# Side-chain replacements in a minibinder against a CheW-like domain

The site on this CheW-like domain-containing protein from Myxococcia poses a mixed chemical problem. It is built largely from strands, where aliphatic side chains lie among arginines and accessible backbone groups, so a partner has to cover greasy surface without stranding the polar atoms beside it. All structures and binding outcomes here are computed rather than measured.

Target sequence: MSGGAQGATLMPAWDSDTGAVAVLAVLAGDEAYGFPLSAVREILAPPPLTEVPRAPSHFLGVIAVRGQIITVIDLPKMLHLEAEQTDPYGRILLVDNGEELIGVAVDRVIQVYRMEPNQIEYASAMSAELSDYVVGVGRVPSGSSADAEDMLILIDPVSLLGGVQ

Starting binder, 69 residues: PSEREKKLLELLREFLKEDAGSEEEAERIIKGAMEIYRDEFKTKKDFENFINLIKGLHENGRLPIIFIN

In silico complex, binder last:
């Protein structure tokens, strides 16, 4: 028996049946990240952001989108990575975490990859040092040479964006 | 417009005939995508990546999620 409820479909969109997953690749700080495209509702140019006093450092503030107030987070800071600055000309992803829309500040949107499960090294199969917000690492063709690959840190929208108060 | 911009514009128009719910929505998406491209993507690799982004969004029925606000 392989370990209990891990395959009980409580996992995010990453664990859809053995089929390929469409992954939106983005750059934030010095790292490339992947989000399940199905969880991304919109990609916005960054509207004016209102800072929230006394919020944790990874909460950048709030934006208004069609009358809805959306919290915006800084992904590298949430993962405790050393990248300090979000590109001022970056984008905001509106990500559905299953309960609400969360804004994720990114430096640049890269492209969509179609990823098979065998391109993913899940966090439990790697070093256990990855954050609770990370599903694993994906390998995708880079296009710079025939055998070059890019690495994406694959984000679990439900875990990353549904954090504790 | 540059040759890359003309190619991008043609691709967007082709895809948005299928993906947009109206000509008005299509023109808003085209305007937003062209502004993102002009603001961010200057190299040949940037152009190729953006083309792949547009194709990938279209293949997944998600092209309209690109906006500028």
């Amino acid at each position: 028996m392989s370990g209990g409820a891990q395959g009980a479909t409580l996992m995010p969109a990453w664990d859809s049946d053995t089929g390929a997953v469409a992954v939106l690749a983005v750059l934030a700080g010095d790292e490339a990240y992947g989000f399940p495209l199905s969880a991304v509702r919109e990609i916005l140019a960054p509207p004016p952001l209102t800072e929230v006093p006394r919020a944790p450092s990874h909460f950048l503030g709030v934006i208004a989108v069609r009358g809805q107030i959306i919290t915006v987070i800084d992904l590298p800071k949430m993962l405790h990575l050393e990248a300090e600055q979000t590109d001022p000309y970056g984008r905001i992803l509106l990500v559905d975490n299953g309960e609400e829309l969360i804004g994720v500040a990114v430096d640049r949107v890269i492209q969509v990859y179609r990823m098979e499960p065998n391109q993913i090294e899940y966090a439990s199969a790697m070093s256990a040092e990855l954050s609770d917000y990370v599903v694993g690492v994906g390998r995708v063709p880079s296009g710079s040479s025939a055998d070059a690959e890019d690495m994406l840190i694959l984000i679990d929208p439900v875990s990353l964006l549904g954090g504790v108060q | 417009p540059s040759e890359r911009e003309k190619k991008l514009l043609e691709l967007l128009r082709e895809f948005l005939k299928e993906d947009a719910g109206s000509e008005e929505e299509a023109e808003r998406i085209i305007k937003g995508a062209m502004e993102i491209y002009r603001d961010e993507f200057k190299t040949k690799k940037d152009f190729e990546n953006f083309i792949n982004l547009i194709k990938g969004l279209h293949e997944n029925g998600r092209l309209p999620i690109i906006f500028i606000n």

Initially, binder helix 2 meets target R91 and R108, while helix 3 lies across target L37, V109, Q111 and V112. Helix 4 and the tail run along the target stretch from L37 to I43. Each round makes replacements in the parent sequence, meaning the best binder so far.

1. Compared with the parent sequence, the binder carrying F41V/L53M/G56M shows a loss of predicted affinity. The new helix 3 methionines both reach target V112, and M56 also meets target R114. However, binder N52 leaves target Q111, and loop position 41 loses its faint contact with target R108 and V109. The added bulk may shift the helix unfavorably, and the parent is kept.

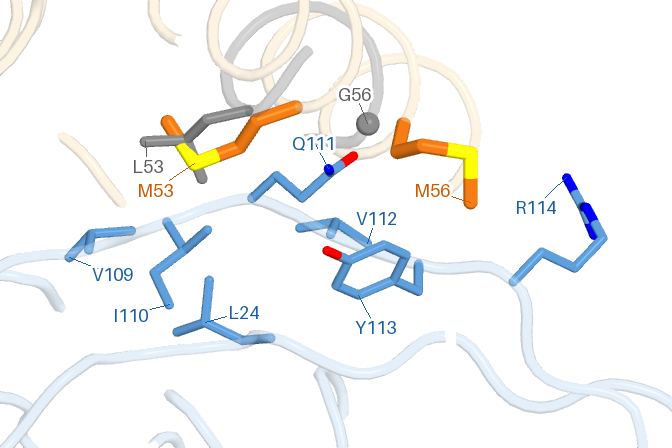
L53M/G56M near target V109, Q111, V112 and R114, with old side chains gray, new ones orange and target residues blue. In every panel, a dashed line is a polar contact in that particular model; only those that persist from model to model count as bonds in the text.

2. With D46Y/L57Y/I65M, predicted binding goes down sharply. In the parent, D46 pairs with target R108, L57 sits against target L37 and V112, and I65 rests on target R41 and I43. The variant cannot be placed reliably, so a lost salt bridge and crowding by tyrosine are only plausible explanations.

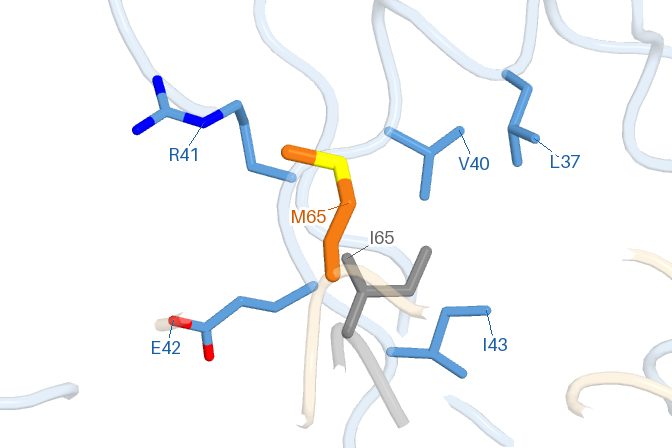
I65M beside target R41, E42 and I43.

3. The binder is modified through I36Y/I65M, and its modelled affinity rises. On helix 2, Y36 keeps the isoleucine's contact with target R91 and extends to target V109, hydrogen-bonding to its backbone. M65 only grazes the target, and the backbone bond to target I43 passes from binder position 65 to I66. The tyrosine looks the likelier contributor, though it is not tested alone. This becomes the parent sequence.

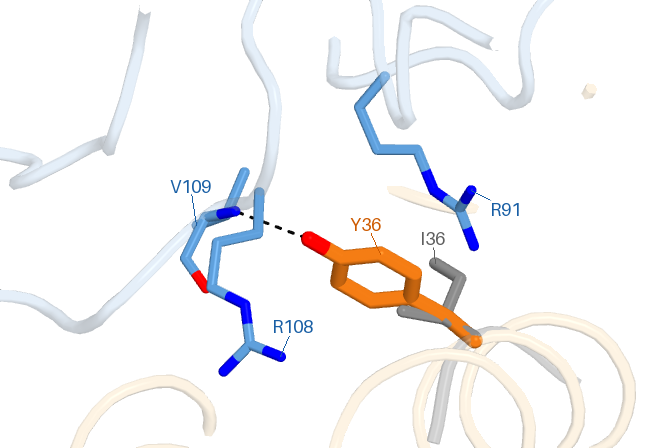
I36Y with target R91, R108 and V109.

4. K45L/N52V is predicted to bind far more loosely than the parent sequence. Both replacements remove hydrogen bonds from helix 3, that of K45 to the target S142 backbone and that of N52 to target Q111. Aliphatic side chains can supply neither, which may be why no dependable complex emerges.

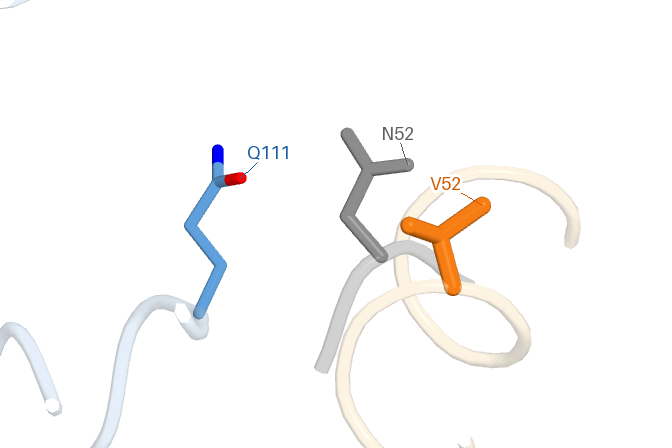
N52V near target Q111, overlaid on the parent's pose.

5. In this model, F15I/G56M appears to leave the binder much worse at binding, with its placement uncertain. F15 on helix 1 has no lasting target contact, so any effect there may act through the fold. G56 just brushes target L37 and V112, where methionine may be awkward to accommodate.

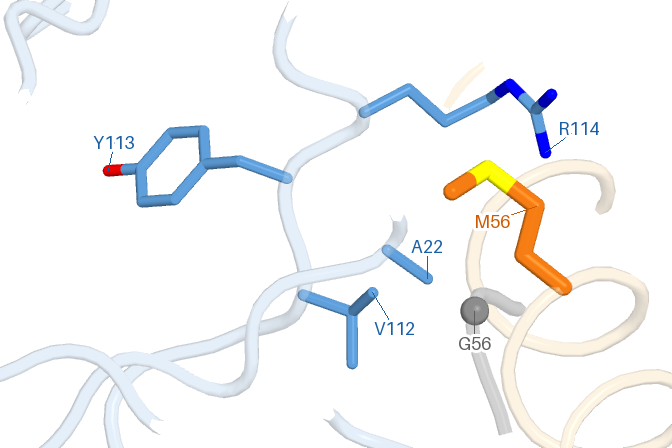
G56M facing target A22, V112 and R114.

6. Relative to the parent sequence, Y36F/F41V shows essentially no change in predicted affinity. F36 stays against target R91 but gives up both packing and hydrogen bonding with target V109, while V41 makes no persistent contact. The tyrosine hydroxyl and the ring at 41 therefore seem dispensable, at least together. The parent stays.

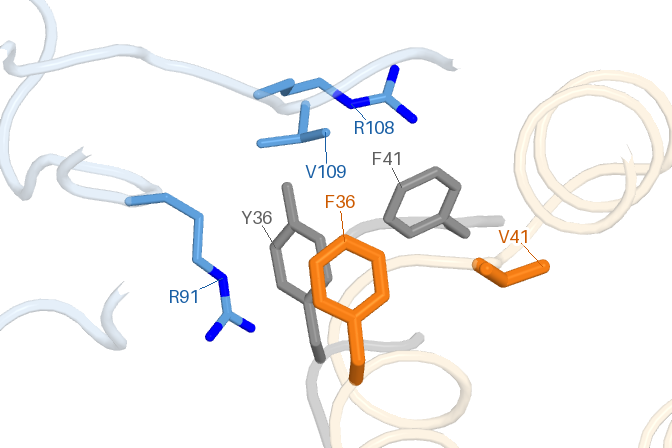
Y36F/F41V with target R91, R108 and V109.

7. Computed binding drops steeply with E40Q/G56V, and no trustworthy binding geometry is found. E40 bonds to target R108 through backbone, which glutamine could in principle preserve. Suspicion thus leans toward the branched valine, a poor helix former placed close to target L37 and V112, although the lost charge could also matter.

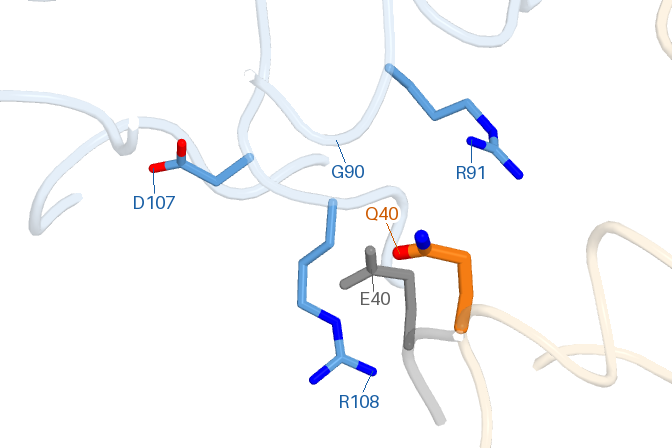
E40Q near target R91, D107 and R108.

8. The binder takes on F41V/N60Q/R62M, and its predicted affinity falls a long way. V41 again sits clear of the target. Q60 adds target A22 to its contact with target L37, and binder E59 gains a salt bridge to target R114. M62 still covers target L37 but cannot donate the arginine's hydrogen bond to the target V40 backbone, a loss that may outweigh those gains.

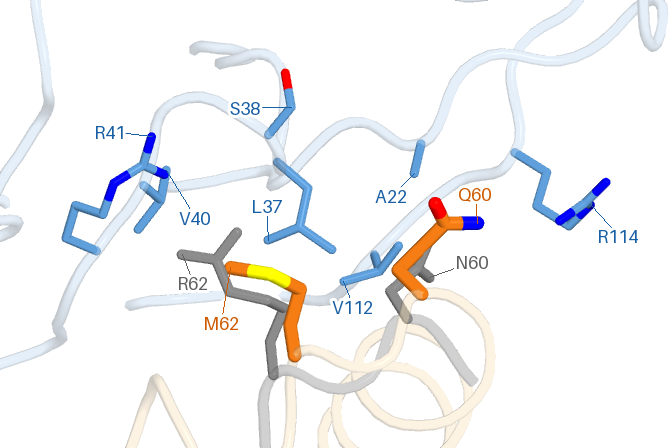
N60Q/R62M among target A22, L37, V40 and R114.

9. Y36D/R62I is expected to be much looser than the parent sequence. Both shorter side chains are left skimming the surface, without their hydrogen bonds to the backbone of target V109 and V40. Binder Y37 and M65 pick up contacts, but E40 and I66 lose backbone bonds and L57 leaves target L37, suggesting a disturbance across the interface.

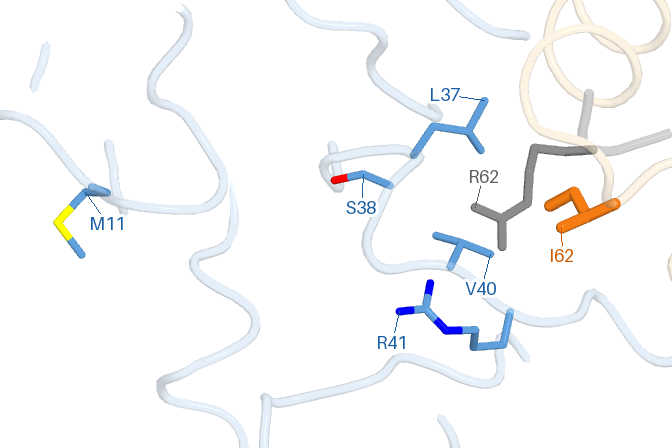
R62I beside target L37, V40 and R41.

10. As modelled, E40Y/F41V/G56A leaves the binder far poorer at binding. Y40 lies against target R108 in place of the backbone bond, A56 meets target V112, and V41 is out of contact. Meanwhile binder Y36 and N52 lose their packing against target V109 and Q111, respectively. Extra bulk at 40 or 56 may be displacing these neighbors.

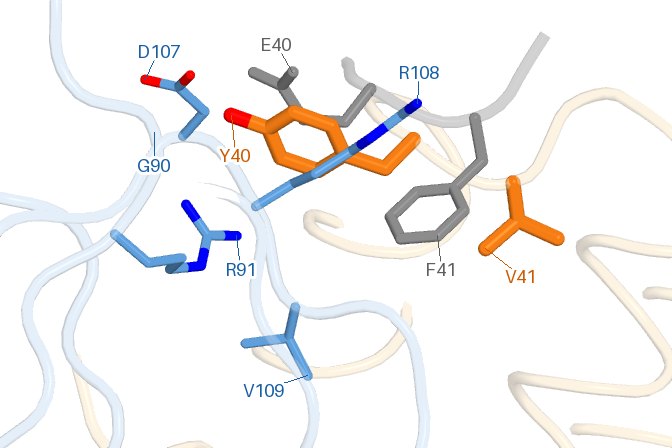
E40Y/F41V near target R91, R108 and V109.

11. Against the parent sequence, Y36Q/N52H/L53S shows a large loss of computed affinity. The original residues together cover target V109 and Q111, and serine in particular removes much of the leucine's nonpolar surface. That is a reasonable suspect, but the variant's position is too uncertain to assign blame.

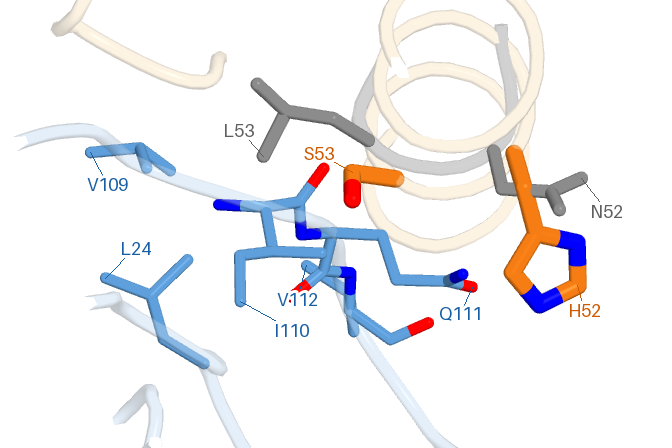
N52H/L53S near target V109, Q111 and V112, superposed on the parent's pose.

12. With Y36I/E40Y/R62L, modelled binding goes far down, and no convincing arrangement remains. The side chains that bond to the backbone of target V109 and V40 both become aliphatic, while position 40 loses its charge near target R108. The starting binder docks with I36, so that residue alone is an unlikely cause.

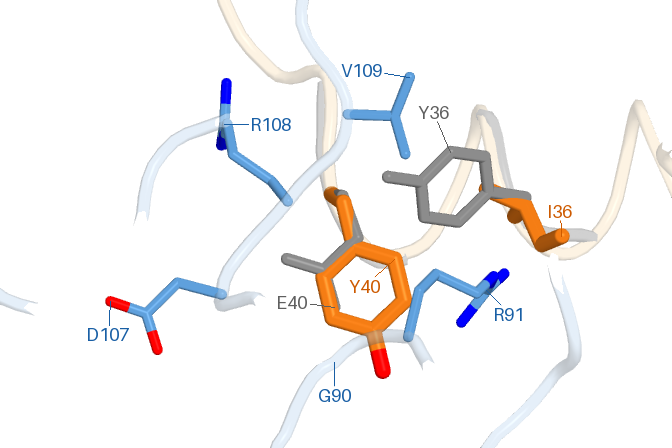
Y36I/E40Y near target R91, R108 and V109, laid over the parent's pose.

13. The binder is altered by R62L/I66L, and its expected affinity falls heavily. L66 spreads along target V40 through I43, and L62 retains target L37. Yet the hydrogen bonds from binder 62 to target V40, 66 to target I43 and 40 to target R108 all disappear. Broader nonpolar contact seems a poor substitute for them.

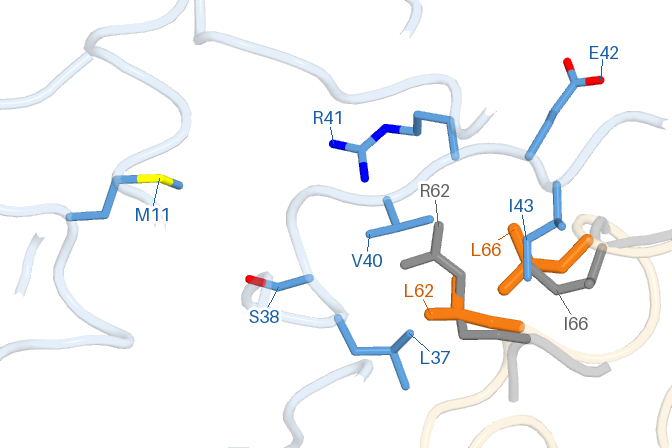
R62L/I66L along target L37 and V40 through I43.

14. Y36V/N52R is predicted to be far looser than the parent sequence. V36 touches target R91 but no longer reaches target V109, and R52 lies on target Q111 without the asparagine's hydrogen bond. Binder E40 also loses its backbone bond to target R108. Since round 6 tolerates losing the contact with target V109, the other losses or valine's small size may matter more.

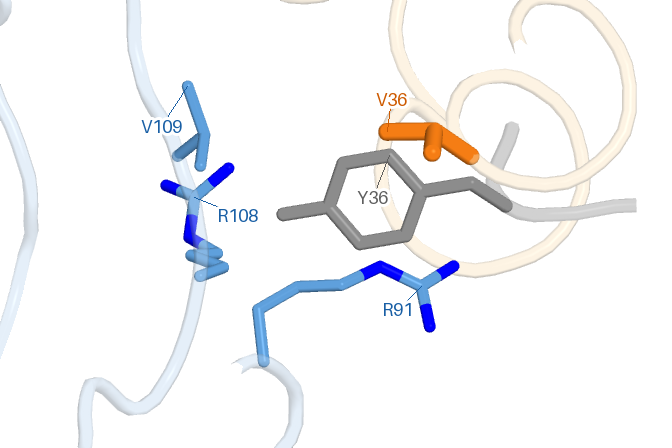
Y36V with target R91, R108 and V109.

15. In the model, Y36I/N49K/G56F makes a much weaker binder with no well-defined placement. Beyond removing the tyrosine, it replaces N49, which rests on target I110 and bonds to target Q111, with a long cation. It also puts a ring where glycine approaches target L37 and V112. Any of these could contribute.

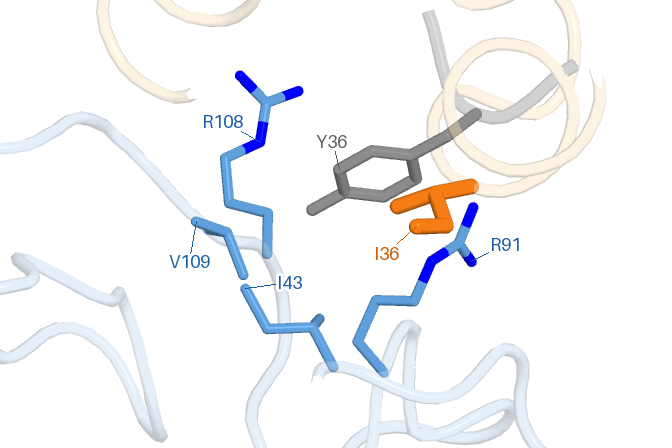
Y36I near target R91, R108 and V109, overlaid on the parent's pose.

16. Compared with the parent sequence, M65S/I68A shows a gain in predicted affinity. S65 grazes target R41 and E42 just as methionine does, and A68 in the tail now lightly meets target E42. These contacts explain little, but binder R62 gains a hydrogen bond to the target R41 backbone, perhaps because smaller neighbors let helix 4 settle. Both replacements are carried forward.

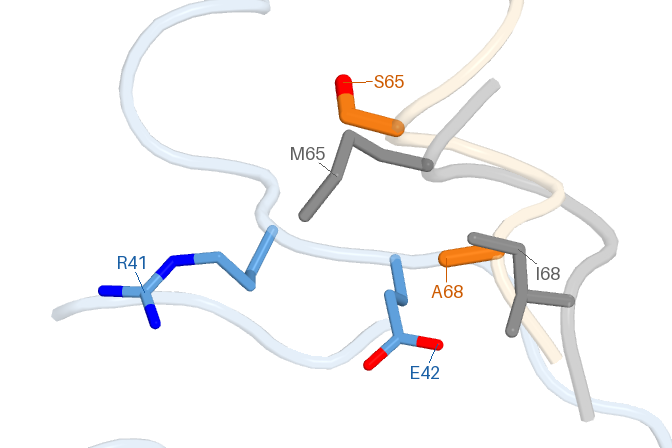
M65S/I68A beside target R41 and E42.

17. With Y36L/F41V/N60E, computed binding goes up. E60 keeps target L37, adds target A22 and forms a salt bridge with target R114. L36 holds target R91 but releases target V109, and V41 loses the ring's glancing contacts. Binder E40 now bonds to the target V109 backbone and leans on target R108, while binder D39 pairs with target R91. Better charge pairing plausibly helps, though no replacement is isolated, and all are kept.

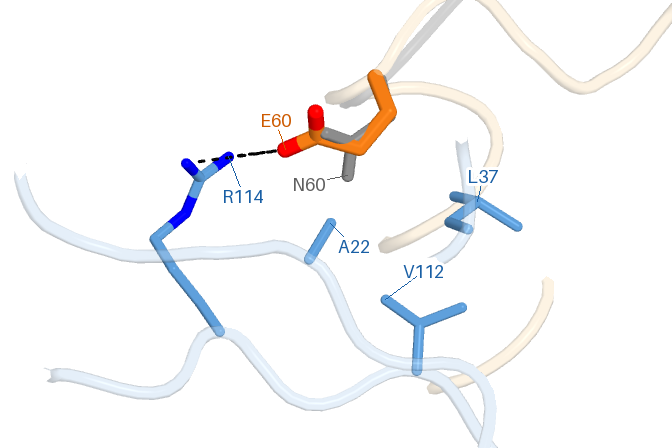
N60E with target A22, L37, V112 and R114.

The round 17 design is the best overall and is predicted to bind far better than the start, from which it differs by I36L/F41V/N60E/M65S/I68A.

Final sequence: PSEREKKLLELLREFLKEDAGSEEEAERIIKGAMELYRDEVKTKKDFENFINLIKGLHEEGRLPSIFAN

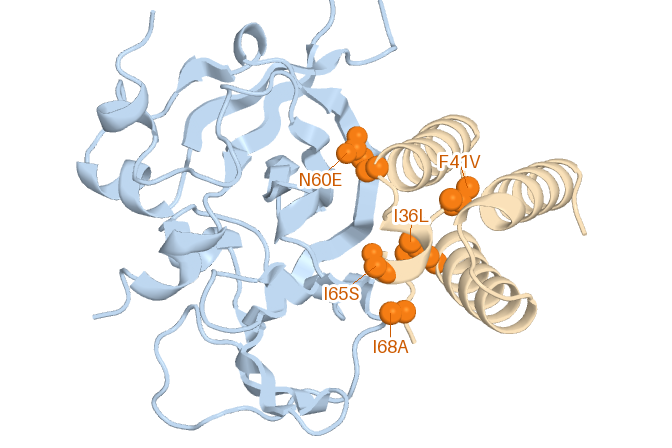
The final complex, with the target pale blue, the binder pale orange and side chains that differ from the start as orange spheres.

The predictions favor a nonpolar center bordered by specific polar contacts. Binder L53 and L57 cover target V109, V112 and L37, with N49 and N52 beside target Q111. Acidic residues at binder 39 and 60 meet target R91 and R114, and binder E40 engages target R108 and V109. Position 36 accepts leucine or an aromatic ring against target R91. Binder R62 bonds to the backbone of target L37, V40 and R41, while binder I66 pairs its backbone with target I43, flanked by small residues at 65 and 68.

The predictions disfavor nonpolar replacements for binder R62, anything larger than glycine at 56, and replacing E40, N49 or N52. Each of these was tested alongside other changes, so they are trends rather than isolated effects, but added packing repeatedly fails to make up for lost hydrogen bonds to the target.